Mutations in a minibinder against a helix-turn-helix transcriptional regulator

The target was a helix-turn-helix transcriptional regulator from Verrucomicrobiales, possibly a single domain of it.

Target sequence: MTAAQNIIGPKIKAIRRDKGLTQSDLAARCQLLGWDIGENGITKIETQIRCVVDAELLCLAQALHVFPQELLPDPSVMKKTLKQHYAKRDGS

Starting binder sequence: MSDKELNRAKRLLARVIKRLPKEEQEEAREAVQELGFDEPSIIALMKKFIRRYLANGGTDEEAEALLKKIS

Structure prediction before any mutation:
């Protein structure tokens, strides 16, 4: 069981589905914005097995027509994620 | 154009743009930034870049059909 590689995937999936878009539709929008990501890349982001850099976050926000803040989870997710990362540092 | 057809048009446009020479891909990217994703913008982008692709020997049955519909 591996730690999540991003904290925005679940929000991206929820917003995408709410707007009636397939993963292929979202990938196409990202490609039109200049980011050559495919449907499989969107899947990896949504299932949290792929990192997302800040520029990619901005592209996803633009592709979904939301403010970037809407992709960020509640602060409780941040706290949990940071605990997981630092727990591994203690040799677990 | 329905929301479904518009999403299909966006997928088609993205596919065709990737088949263009690199300089033309950059031109298309700039055009998308300037125009955006609304229906009139997507139609304009399709007419410019898909027509060019097909005129230069490109083949894509779906692109031909959709372009014919919006012409």
């Amino acid at each position: 069981m591996t730690a999540a590689q991003n904290i925005i995937g679940p929000k991206i999936k929820a917003i995408r589905r709410d707007k009636g878009l397939t993963q292929s539709d979202l990938a196409a929008r990202c490609q039109l914005l200049g980011w050559d990501i495919g449907e499989n890349g969107i899947t990896k982001i949504e299932t949290q097995i792929r990192c997302v850099v800040d520029a990619e976050l901005l592209c996803l926000a633009q592709a979904l027509h939301v403010f970037p803040q809407e992709l960020l989870p509640d602060p409780s997710v941040m706290k949990k994620t940071l605990k997981q990362h630092y727990a591994k540092r203690d040799g677990s | 154009m329905s929301d479904k057809e518009l999403n299909r048009a966006k997928r088609l446009l993205a596919r065709v743009i990737k088949r263009l020479p690199k300089e033309e891909q950059e031109e298309a990217r700039e055009a998308v930034q300037e125009l955006g994703f609304d229906e009139p913008s997507i139609i304009a982008l399709m007419k410019k870049f898909i027509r060019r692709y097909l005129a230069n020997g490109g083949t894509d049955e779906e692109a031909e059909a959709l372009l014919k519909k919006i012409s």

All structures and binding outcomes here were estimated by computation, and none was measured.

Step 1 tested F37W. Engagement of the target by this variant was predicted to wane sharply. From a binder loop, F37 had rested against target R29, L32 and L33, whereas the tryptophan variant had no reliable pose. The larger ring may not have fitted this mostly nonpolar patch. The starting design remained the template.

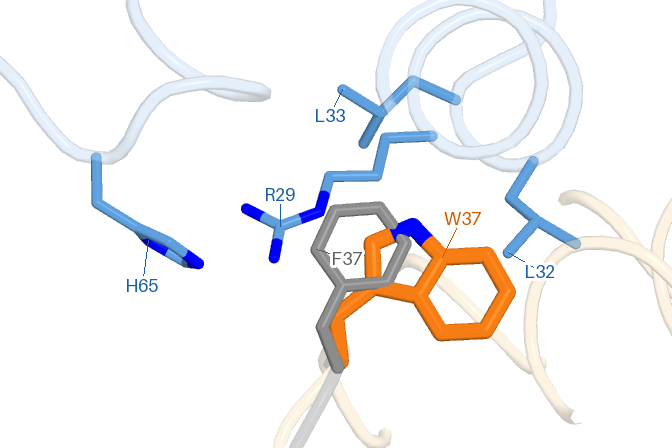
F37W laid onto the template's pose near target R29, L32, L33 and H65, with the old side chain gray, the new one orange and target residues blue. Dashes in these pictures mark polar contacts in a single prediction; the text counts only contacts that most of the models share.

In step 2, the paired mutation V32T/G58N in the binder weakened predicted binding. V32, in helix 2, had leaned on target L32, while the loop residue G58 had no consistent contact. The variant could not be placed with confidence, and the effects of adding a hydroxyl and replacing a loop glycine could not be separated. Neither mutation was kept.

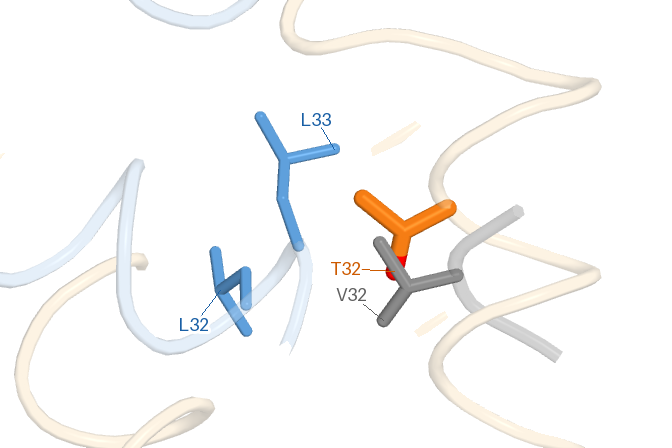
V32T beside target L32 and L33.

Following R11K/A14G in step 3, the binder was expected to bind much less tightly. In helix 1, R11 had lain along target S24, D25 and A28 and formed a salt bridge with D25, while A14 had met A28, Q31 and L32. No dependable pose remained. Lysine lacks arginine's broad guanidinium group, and glycine gives up a methyl and destabilizes helices, so either could have been responsible.

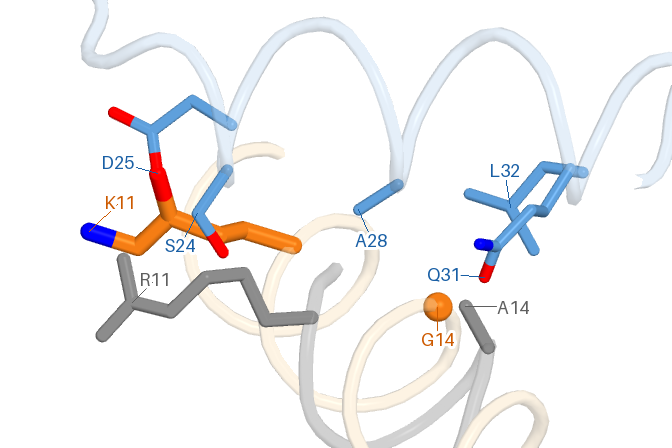
R11K and A14G with target S24, D25, A28, Q31 and L32.

Step 4 tried N7P/R29K, and predicted engagement fell steeply. Binder N7, in helix 1, had touched target D25 and hydrogen-bonded to target R29. The binder's own R29, in helix 2, had rested on target G34. The variant's placement was uncertain. Proline cannot reproduce that hydrogen bond and may have distorted the helix, though the lysine could also have contributed.

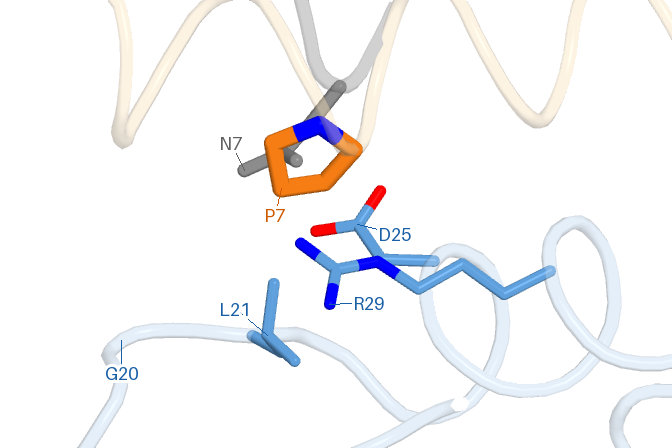
N7P laid onto the template's pose near target G20, L21, D25 and R29.

In step 5, the helix 1 mutation N7H greatly weakened predicted binding on its own, and no convincing complex emerged. Histidine can form hydrogen bonds, but its ring is bulkier than asparagine's amide and presents its polar atoms differently. The space beside target D25 and R29 therefore seemed to need a particular shape as well as polarity.

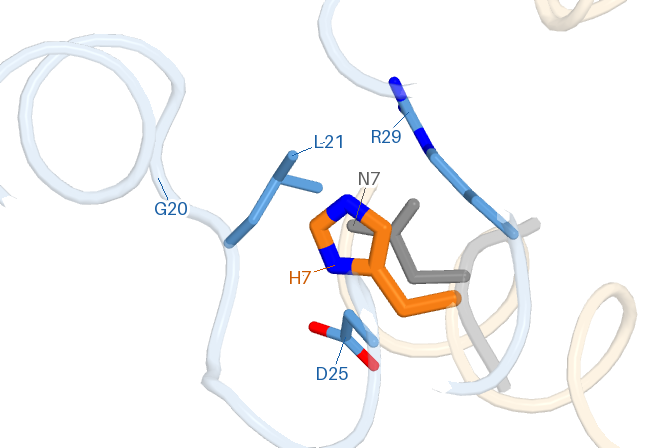
N7H near target G20, L21, D25 and R29.

Following N7H/R29V in step 6, the binder was again expected to hold the target far less tightly, with no trustworthy pose. N7H alone had already done as much, so little could be learned about valine in place of the binder arginine that had touched target G34. The template was still the starting design.

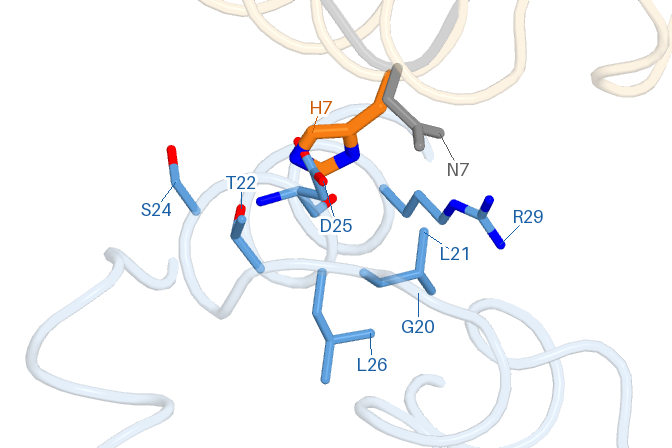
N7H laid onto the template's pose among target G20, L21, T22, S24, D25, L26 and R29.

Step 7 made R29H alone, and predicted engagement intensified. Binder R29 had reached only target G34. H29 kept that contact, settled against target L32 and L33, and hydrogen-bonded to the backbone of target Q31. The compact polar ring apparently suited the end of this target helix, where carbonyl groups tend to be exposed. Although binder A14 lost touch with target Q31, this variant became the template.

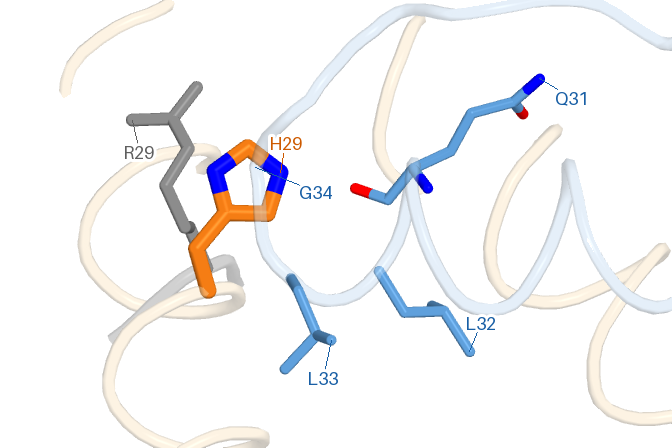
R29H with target Q31, L32, L33 and G34.

In step 8, the double mutation N7K/V32I severely weakened predicted binding. In the template, N7 had met target D25 and V32 had met target L32, but the variant found no credible pose. Lysine might have paired with D25, yet it also brought positive charge near target R29, and isoleucine may have crowded L32. Both mutations were dropped.

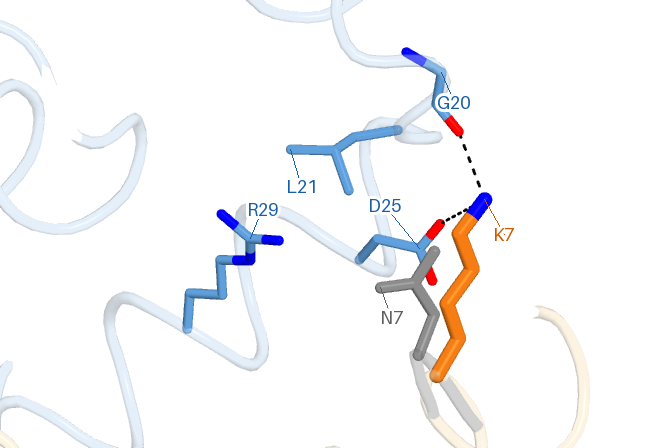
N7K near target G20, L21, D25 and R29.

Following A14V/K18Y in step 9, much looser binding was predicted, and the pose was unresolved. A14 had sat against target A28 and L32, and K18, further along helix 1, had formed a salt bridge with target D36. Valine added branched bulk to what looked like a tight space, while tyrosine removed the charge. Either might explain the loss.

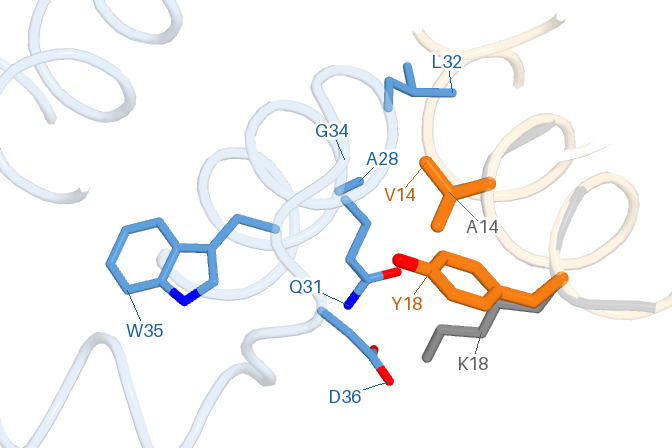
K18Y and A14V laid onto the template's pose near target A28, Q31, L32, G34, W35 and D36.

Step 10 combined I17V/V32T, and modelled engagement waned sharply. Binder I17, in helix 1, had only grazed target L32, while V32 had pressed against it. The variant gave no reliable pose. Both mutations reduced the nonpolar surface near that leucine, and the shorter residue at 17 might also have loosened the binder's own core. The template stood.

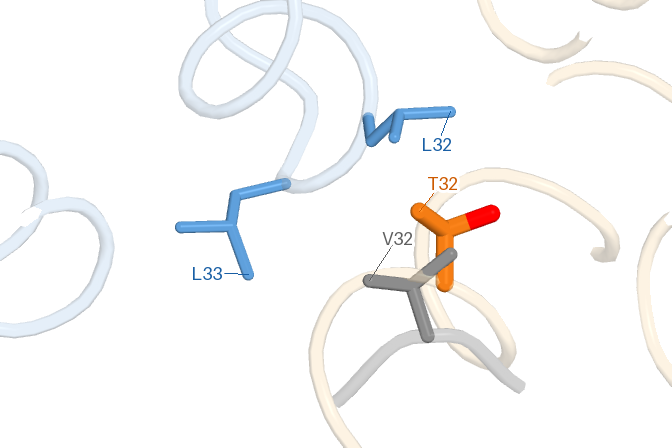
V32T laid onto the template's pose beside target L32 and L33.

In step 11, the helix 2 mutation V32T by itself left predicted binding about as it was. Threonine, similar in shape to valine, kept the contact with target L32 and added a hydrogen bond to its backbone, with no net benefit. This suggested that the loss in step 10 came from I17V or from the combination. The template kept V32.

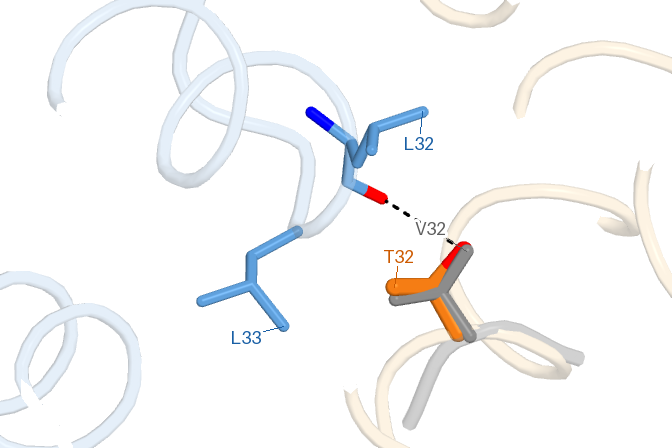
V32T against target L32 and L33.

Following K18R/Q33L in step 12, the binder was expected to bind more tightly. R18 preserved the salt bridge that K18 had made with target D36. In helix 2, binder Q33 had merely brushed target L33 and Q62, whereas the new leucine nestled against both, and binder V32 now reached target L33 too. Fuller nonpolar contact was a plausible cause, although neither mutation was tested alone. Both entered the template.

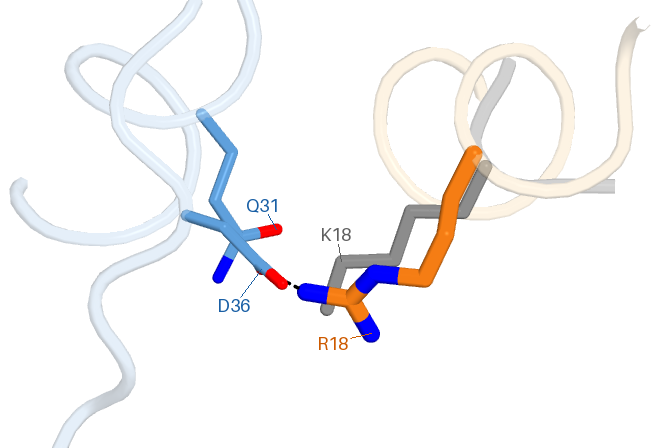
K18R with target Q31 and D36.

Step 13 introduced K10F/K68R, and predicted engagement grew stronger. In helix 1, K10 had touched target L32 while holding its positive charge close to target R29. F10 kept the leucine contact without that likely repulsion. Position 68, in helix 4, made no lasting target contact as either residue, so K10F was the likelier contributor, though it was not isolated. Both were carried forward.

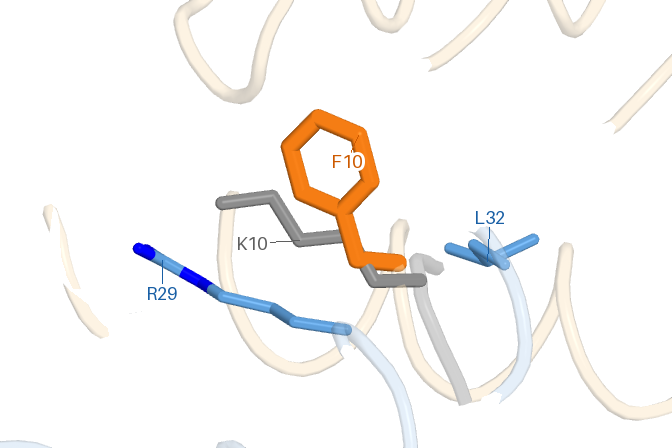
K10F with target R29 and L32.

In step 14, the pair L6F/V32T in the binder greatly weakened predicted binding. L6, in helix 1, had made no regular contact, and F6 only skimmed target R29. T32 retained valine's contacts with target L32 and L33 and again hydrogen-bonded to the L32 backbone. These contacts did not explain the drop. V32T had been neutral on an earlier template, which cast suspicion on L6F or the combination.

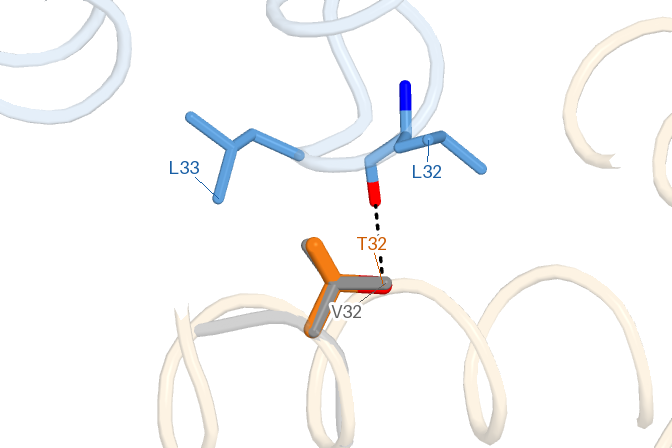
V32T next to target L32 and L33.

Following L13M/F37M in step 15, the binder was predicted to bind far less tightly. In helix 1, M13 touched target L32 as L13 had. F37 by now spanned target R29, L32, L33 and A63, and M37 kept these except L32, while binder F10 gained contact with target R29. Flexible methionines may have enclosed the leucine less well than the stiffer originals. Neither was kept.

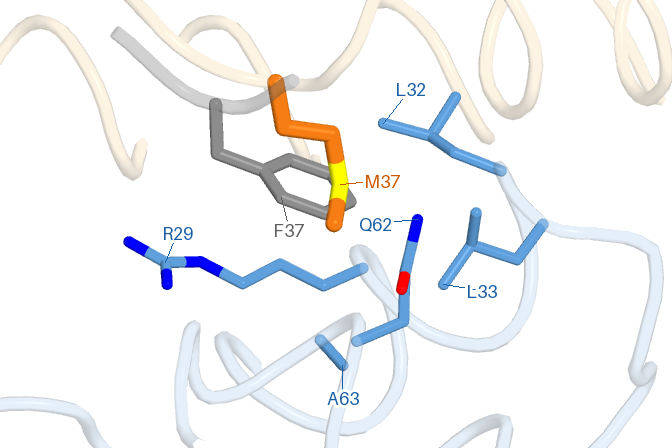
F37M with target R29, L32, L33, Q62 and A63.

Step 16 tested R18H/F37Y, and predicted engagement declined steeply. In the current template, R18 was hydrogen-bonded to target Q31. The shorter H18 lost that bond and scarcely reached target D36. Y37 retained the phenylalanine's contacts and added a hydrogen bond to the backbone of target R29. The lost reach at 18 or the cost of burying a hydroxyl at 37 may have outweighed the new bond.

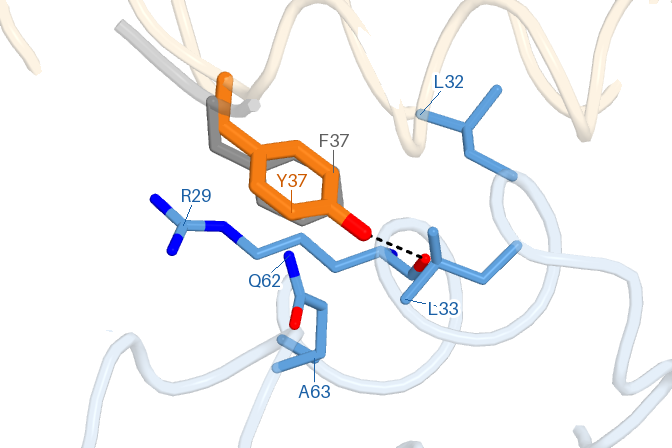
F37Y with target R29, L32, L33, Q62 and A63.

In step 17, the helix 1 pair F10Y/A14N strongly weakened predicted binding. Y10 added target A28 to its contact with L32. Where A14 had simply rested on target A28 and L32, N14 hydrogen-bonded to their backbones and to Q31, and lay against Q31 and L32. Binder N7 gained a hydrogen bond to target D25, but R11 lost its packing against target S24 and A28. The larger residues may have shifted helix 1 at a cost the new bonds did not repay.

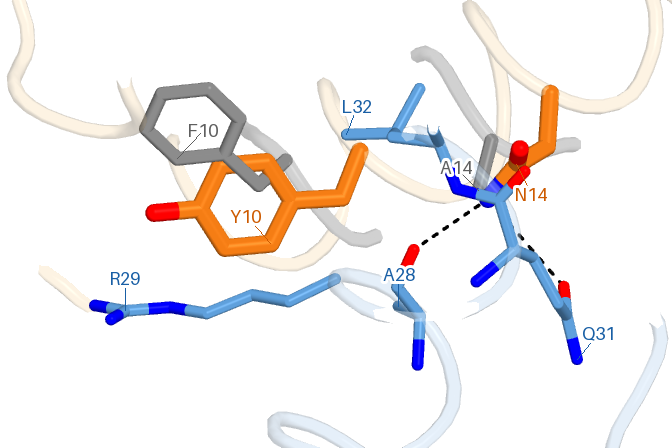
A14N and F10Y with target A28, R29, Q31 and L32.

Following A14L/F37Y in step 18, much weaker binding was expected. L14 added target Q31 to the alanine's contacts, and binder F10 reached target R29. Y37 again bonded to the target R29 backbone but lost target L32. Binder H29 switched its backbone hydrogen bond from target Q31 to L32, and R11 again came away from target S24 and A28. That recurrence suggested that bulk at 14 displaced helix 1, although the tyrosine's share was unknown.

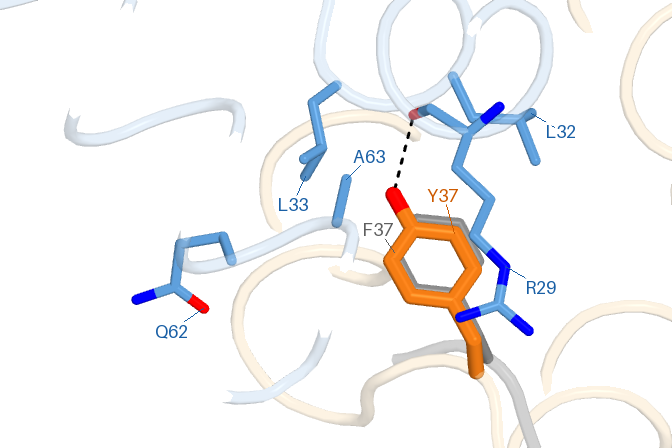
F37Y among target R29, L32, L33, Q62 and A63.

The best design overall was the template from step 13, carrying K10F/K18R/R29H/Q33L/K68R. It was predicted to bind far better than the starting design, with a confidently modelled interface.

Final binder sequence: MSDKELNRAFRLLARVIRRLPKEEQEEAHEAVLELGFDEPSIIALMKKFIRRYLANGGTDEEAEALLRKIS

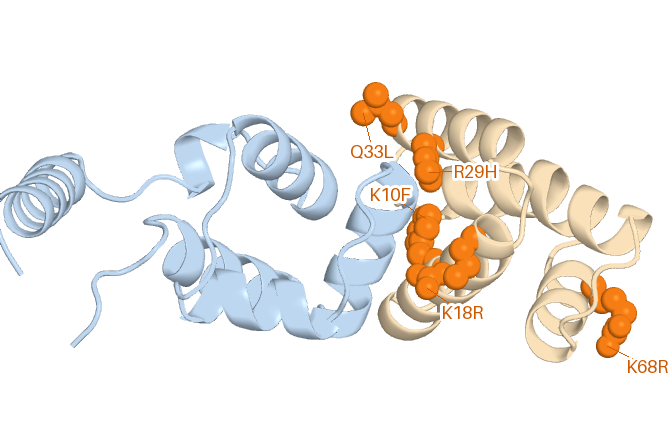
The whole final complex, with the target pale blue, the binder pale orange and side chains that differ from the start as orange spheres.

The predictions favored a close-fitting, largely nonpolar cover over target L32 and L33. Binder F10, L13, A14, V32 and F37 gathered around target L32, and binder L33 extended the cover to target L33 and Q62. Phenylalanine was preferred at 37, where tryptophan alone did much worse and no pair containing methionine or tyrosine helped. Alanine appeared to suit 14, since every pair that shrank or enlarged it fared badly. Threonine at 32 was at best tolerated.

Around this patch, the predictions favored specific polar binder residues: a small amide at 7 for target D25 and R29, arginine at 11 for the salt bridge to target D25, a long basic side chain at 18 toward target Q31 and D36, and histidine at 29 for the target Q31 backbone. They argued against replacing N7 and, less directly, against positive charge close to target R29 or extra bulk that moves R11 off target S24 and A28. Added hydrogen bonds were not enough by themselves, and the gain from H29 came with broader packing as well.